# Mutating a nanobody against arsenate reductase

The target was arsenate reductase from Pseudomonadota.

Target sequence: MPPSSSSRSTKKPAREPRSTNCCGRPEVSELTVYGIKSCDTCRKALKWLEAHERAYRWHDLRADGVEIEQLQRWLAAVGAQALINRRSTTWRALSEAERLRAGDPEQAAGLLQANPTLIKRPVFESEGRVQVGFDATVRESL

Starting nanobody: QVQLVESGGGLVQAGGSLRLSCAASGSISSFNPTGWYRQAPGKQRELVAAIFAADFTDYADSVKGRFTLSRDNAKNTVYLQMNSLKPEDTAVYYCNVDSLRRYWGQGTQVTVSS

Backbone model:
Amino acid sequence: MPPSSSSRSTKKPAREPRSTNCCGRPEVSELTVYGIKSCDTCRKALKWLEAHERAYRWHDLRADGVEIEQLQRWLAAVGAQALINRRSTTWRALSEAERLRAGDPEQAAGLLQANPTLIKRPVFESEGRVQVGFDATVRESL
Amino acid sequence: QVQLVESGGGLVQAGGSLRLSCAASGSISSFNPTGWYRQAPGKQRELVAAIFAADFTDYADSVKGRFTLSRDNAKNTVYLQMNSLKPEDTAVYYCNVDSLRRYWGQGTQVTVSS
């Protein structure tokens, strides 16, 4: 949601950093966008977030890595079918044994941590809610 | 504490150029993303150009080829070079340097006369 334009008066200092708005709004503004910098859909998402002035943090899955507990949470929230990109070059390069691990909930997180390009992008996370991809349904919920 | 100051606006004839600056002071660990927005009277604020954490720069379609965003990290300053200005570029221009906290300055007026 874009901020109000009502404060375009003359000089005033930048706002002090805070995670909450006044008037008791919940602290749900921390949205993290996970992706890879070369991903076109990720770039579209970041452009959309900036155009709508939605606060977010960017996390690069390759450069910054991703933790097992986080991946397990994502798998539990959206399922392996929604999270794993089986059409990627990385998927085609996996052995049959590695592909079978993707179907095992206990082994899938390790596979994704070792091969972050298998993760469908972007992944959005806010207050435990996980969304994958960037279609109209995802945009309506951001 | 961060303070942003936009400058470089003014009155210019169509076809002319302006260079906007956004100087940040205080404890700035990075500009991420860093960009320029503008708001014309009666319109919503719109993104003009940004450098993103995902290592790309993008521009609004209406300014591509005419505007160039750059930054000088040593001076904590971002610039918007605006060439071939048109009357529809008339607006107050704001910079933003932090996608998480949304620091905003007071803006600088750009007026393009025909």

Every structure here was predicted, and every binding verdict was computed from those structures rather than measured.

## 1. P33T

With P33T introduced, the predicted verdict for binding was improvement. In the nanobody's CDR1, proline had simply rested against target E50. Threonine kept that contact and added a hydrogen bond, which its hydroxyl can offer to a carboxylate.

The nanobody also moved: its N32 gained a hydrogen bond to the backbone of target Y56, while its R45 lost a salt bridge to target E53. The bond to E50 may therefore be only part of the explanation. This mutant became the reference, the design on which the next mutations were made.

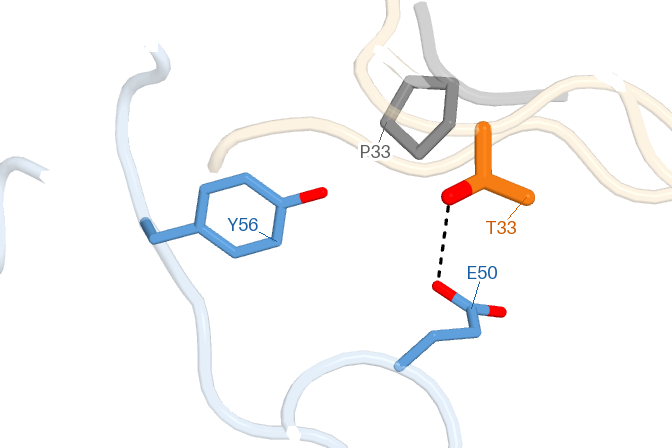
P33T with target E50 and Y56, showing the old side chain in gray, the new one in orange and target residues in blue. The close-ups each come from a single predicted structure, whose polar contacts are dashed; the description keeps to bonds found in a majority of the models.

## 2. L100G

Next to the reference, the L100G mutant was predicted to bind worse. The CDR3 leucine had lain against target R57, whereas glycine made a backbone hydrogen bond with target Y56. That bond, and new ones from CDR1, apparently could not make up for the missing side chain or a more flexible loop. Leucine stayed.

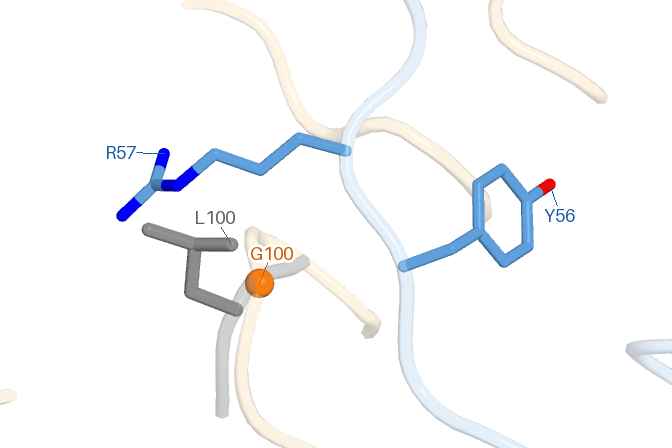
L100G with target Y56 and R57, the old binder superimposed on the new pose.

## 3. R102S

R102S versus the reference gave a large advantage in predicted binding to the reference. This CDR3 arginine had formed a salt bridge with target E50, hydrogen-bonded to its backbone and touched target E53. The serine mutant could not be placed reliably on the target, so its contacts were unknown. Losing a long, positive side chain beside two glutamates was the likely cost, and R102 was kept.

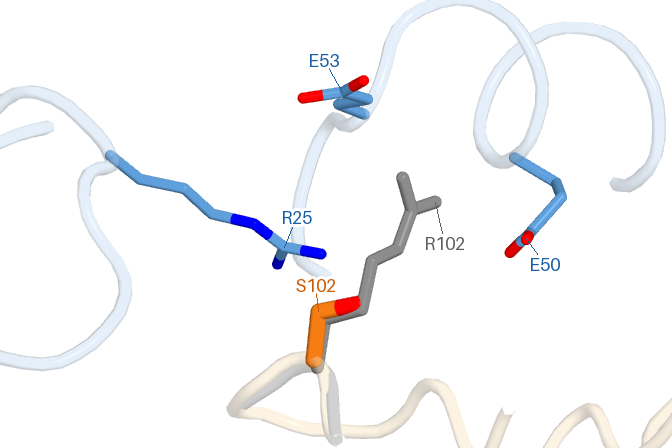
R102S superimposed on the earlier design's pose, with target R25, E50 and E53.

## 4. T33A and D98N

When T33A and D98N were introduced together, predicted binding improved. Alanine gave up threonine's hydrogen bond to target E50 but stayed in contact. In CDR3, D98 had held a negative charge close to that same glutamate, and the neutral asparagine hydrogen-bonded to it instead. Nanobody N32 also reached the backbone of target W58, and framework R45 recovered its salt bridge with target E53.

Relief of charge repulsion is a plausible explanation, although neither mutation was tested alone. Both were carried forward in the new reference.

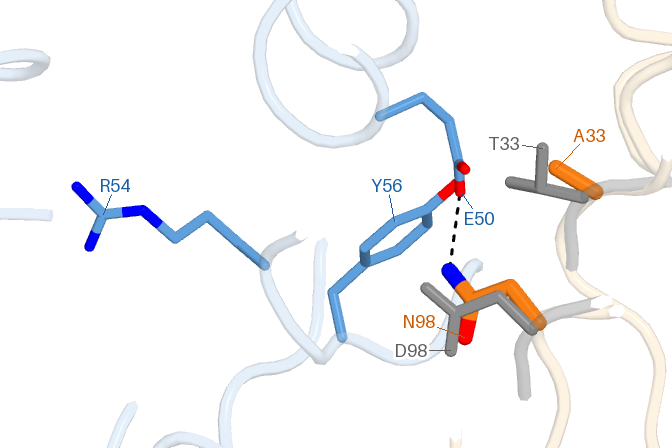
T33A and D98N with target E50, R54 and Y56, the old binder superimposed on the new pose.

## 5. T57I

Compared with the updated reference, T57I bound worse in the prediction. Neither threonine nor isoleucine at this CDR2 position made a lasting contact with the target. The nanobody shifted and its F56 met target K47, but the contacts did not explain the loss. The mutation was dropped.

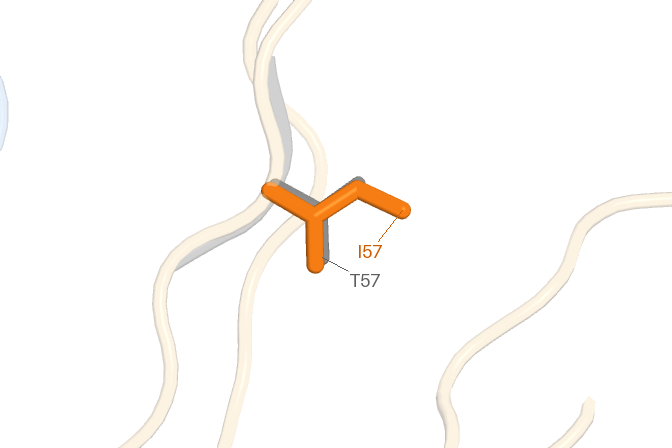
T57I, with no target residue near enough to be drawn.

## 6. A54P and D58S

Between the A54P and D58S double mutant and the reference, computed binding strongly favored the reference. In CDR2, A54 had touched only target W58, while proline also reached target K37 and L46. Serine stayed against target K47 but could not replace aspartate's salt bridge. The lost charge pair, proline's constraint on the loop or both could have been responsible, and neither mutation was kept.

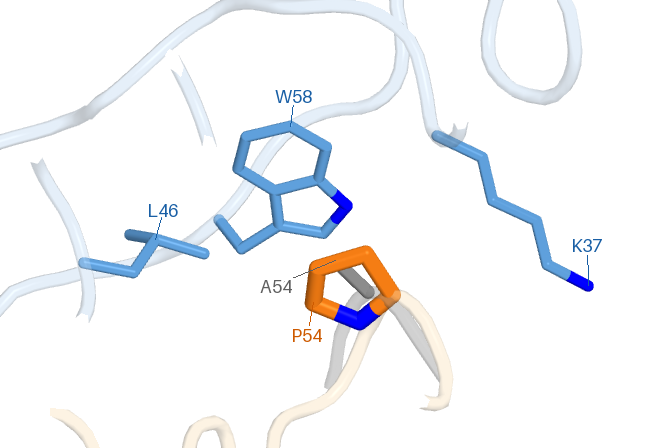
A54P with target K37, L46 and W58.

## 7. A54V

With A54V alone, the predicted verdict was impairment. Like proline, valine extended the contact from target W58 to K37 and L46. Meanwhile, nanobody N32 lost its hydrogen bond to the backbone of target W58. The extra bulk may have nudged the nanobody out of a better fit, and alanine remained.

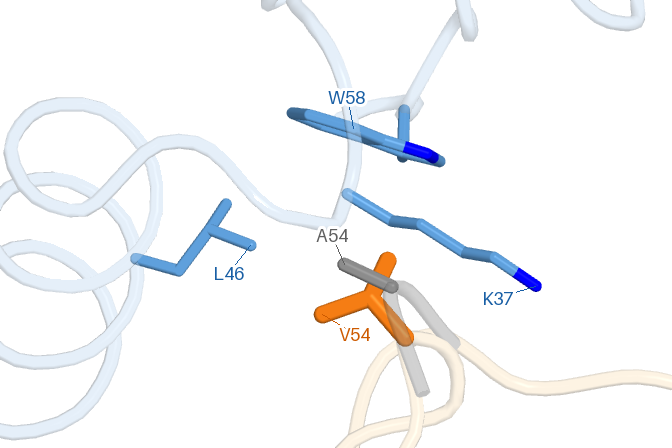
A54V with target K37, L46 and W58.

## 8. D58I

Next to the reference, D58I was predicted to bind far worse. Isoleucine still touched target K47, but the salt bridge was gone, as was the contact between nanobody F52 and that lysine. Together with the earlier serine mutant, this suggested that the position needed a negative charge as well as contact. D58 was retained.

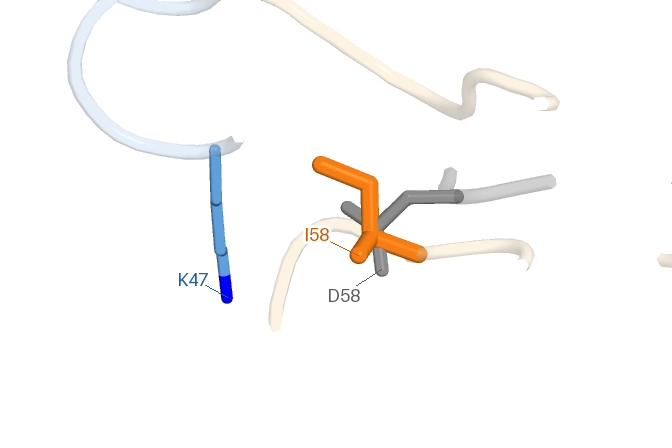
D58I with target K47.

## 9. N98R

N98R versus the reference ended with the reference ahead in modelled binding. Asparagine had hydrogen-bonded to target E50. Arginine lay against E50 but directed its polar contacts to target E53, forming a salt bridge and a backbone hydrogen bond.

Framework Y37 lost its hydrogen bonds to target E50, and nanobody N32 lost its bond to target W58. Accommodating arginine seemed to cost more than the new salt bridge returned, so N98 stayed.

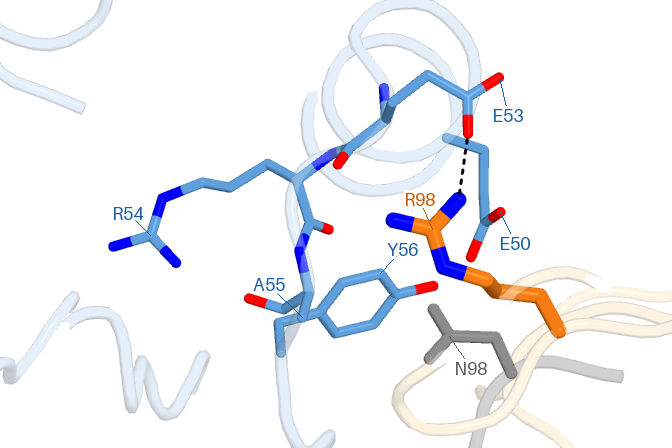
N98R with target E50, E53, R54, A55 and Y56.

## 10. A53M and D55N

Introducing A53M and D55N sharply impaired predicted binding. In CDR2, methionine settled against target W58, which alanine had only grazed. Aspartate had rested against target K37, but asparagine merely brushed K37 and R43. Framework L47 also lost contact with target E50 and A51.

Removing a negative charge near basic residues may have hurt, as may the bulk of methionine. The two effects could not be separated, and both mutations were dropped.

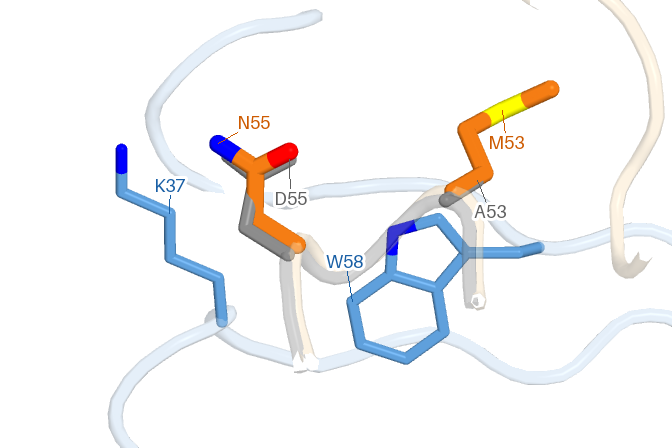
A53M and D55N with target K37 and W58.

## 11. N32V and A54Y

Beside the reference, the mutant carrying N32V and A54Y was expected to bind far worse. Valine still touched target Y56, but its side chain could not reproduce asparagine's hydrogen bonds to the backbone of target Y56 and W58. The new tyrosine spread across target K37, W58 and D60. Lost hydrogen bonds and crowding were both plausible causes, and the reference stood.

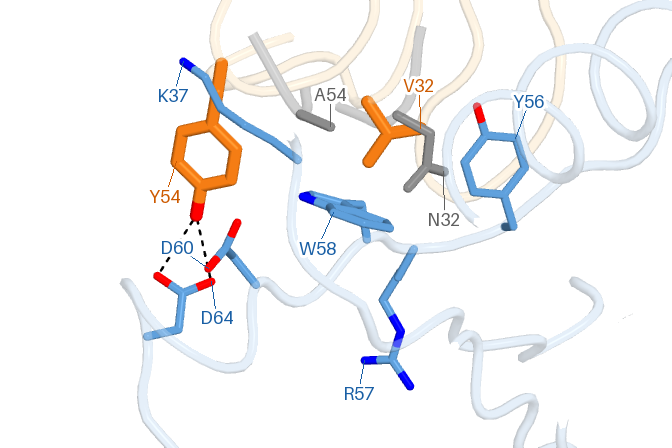
N32V and A54Y with target K37, Y56, R57, W58 and D60, the old binder superimposed on the new pose.

## 12. N98F

N98F versus the reference was roughly a tie in predicted binding. Phenylalanine traded the hydrogen bond to target E50 for broad contact with target E50, E53, R54 and A55, and the nanobody adopted a different pose. That contact may have compensated for the bond, suggesting that asparagine was not the only workable choice. With no clear gain, the reference kept N98.

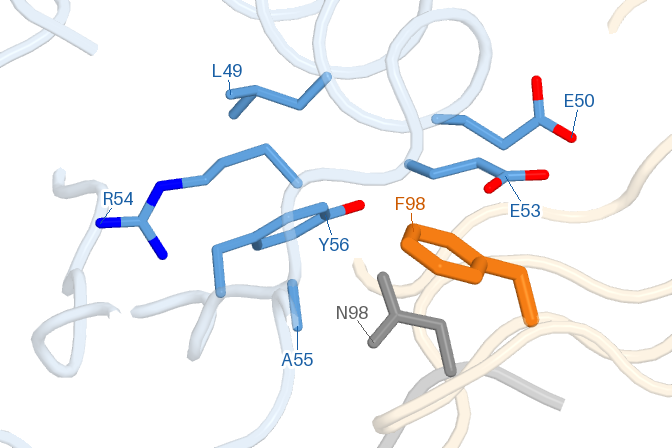
N98F with target L49, E50, E53, R54, A55 and Y56.

## 13. N32L and R102N

With N32L and R102N in place, the computed verdict was severe impairment. Leucine kept contact with target Y56 but lost the hydrogen bonds to the target backbone. Asparagine at 102 only skimmed target E53, giving up arginine's salt bridge to target E50 and its bonds to the backbone of target E53 and R54. Either set of lost polar contacts could have driven the decline, and neither mutation was adopted.

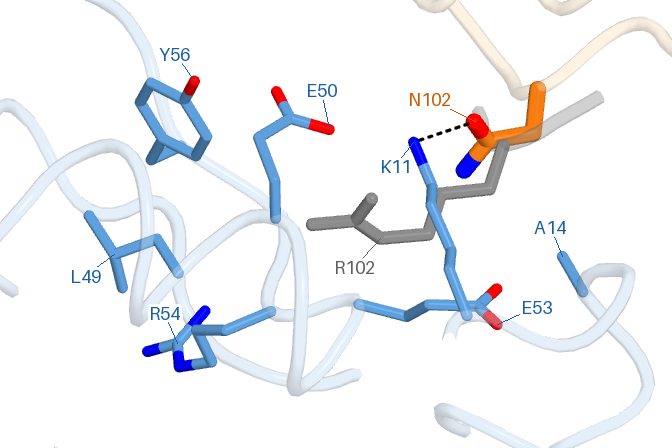
R102N with nearby target residues, including E50, E53, R54 and Y56.

## 14. R102W

Relative to the reference, R102W was predicted to bind far worse. Tryptophan covered target E50, E53, R54 and A55, but made neither arginine's salt bridge nor its backbone hydrogen bonds. Small serine had also fared badly here, so charge and hydrogen bonding probably mattered more than size alone. Arginine stayed.

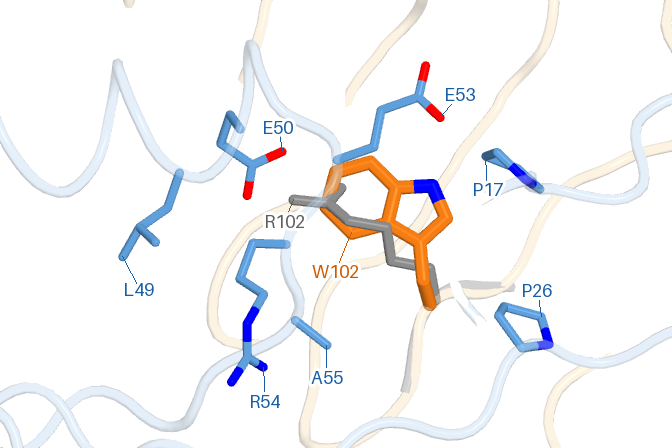
R102W with target residues including E50, E53, R54 and A55, the old binder superimposed on the new pose.

## 15. F56Y

F56Y versus the reference gave the reference a wide lead in predicted binding. The CDR2 phenylalanine had sat against R43 and L46 on the target helix, while tyrosine kept only the R43 contact. The added hydroxyl may have been hard to accommodate, drawing the ring away from the hydrophobic leucine. Phenylalanine was kept.

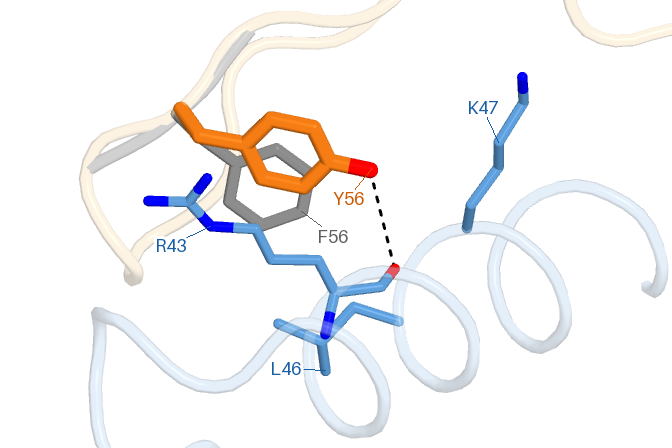
F56Y with target R43, L46 and K47.

## 16. A54I

When A54I was introduced, modelled binding weakened. Isoleucine added contacts with target K37 and L46 to alanine's contact with W58, and nanobody N32 again lost its bond to the backbone of target W58. This repeated the valine result, supporting the idea that bulk here disturbed the fit nearby. The mutation was dropped.

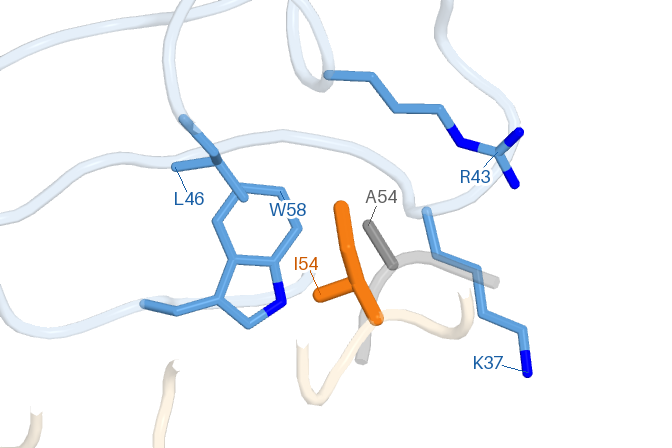
A54I with target K37, R43, L46 and W58.

## What this target wants from a binder

The best design was mutant 4, which differed from the start by P33A and D98N. It was predicted to bind far better than the starting nanobody, with a confidently modelled interface.

Final sequence: QVQLVESGGGLVQAGGSLRLSCAASGSISSFNATGWYRQAPGKQRELVAAIFAADFTDYADSVKGRFTLSRDNAKNTVYLQMNSLKPEDTAVYYCNVNSLRRYWGQGTQVTVSS

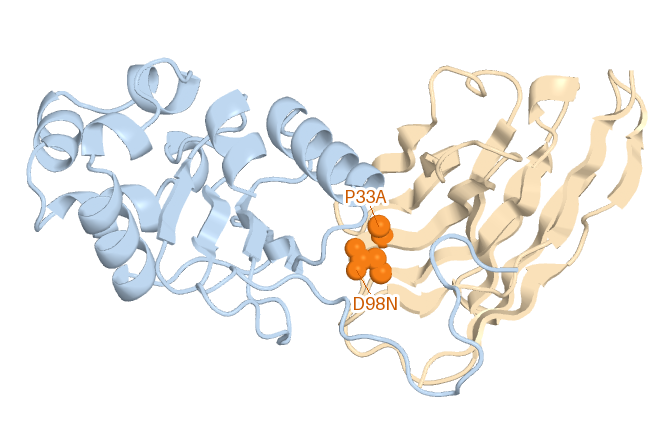
The final complex, with the target in pale blue, the nanobody in pale orange and the side chains changed by P33A and D98N as orange spheres.

The predictions favored a binder that complemented target E50 and E53 with positive charges and hydrogen bond donors. Nanobody R102 was central, supported by N98 and by framework Y37 and R45. Neutral asparagine at 98 did well alongside a small alanine at 33, and phenylalanine at 98 did about equally well in another pose.

Elsewhere, they favored asparagine at 32 to hydrogen-bond with the backbone of target Y56 and W58, a negative aspartate at 58 to pair with target K47, and a nonpolar phenylalanine at 56 against target R43 and L46. A small alanine suited position 54, beside target W58.

The changes to avoid, by these predictions, were removing the charge at nanobody position 58 or 102, enlarging 54, adding a hydroxyl at 56 and placing arginine at 98. Glycine at 100 and isoleucine at 57 were also unfavorable. Touching more of the target was often a poor trade when it came at the expense of existing hydrogen bonds or salt bridges.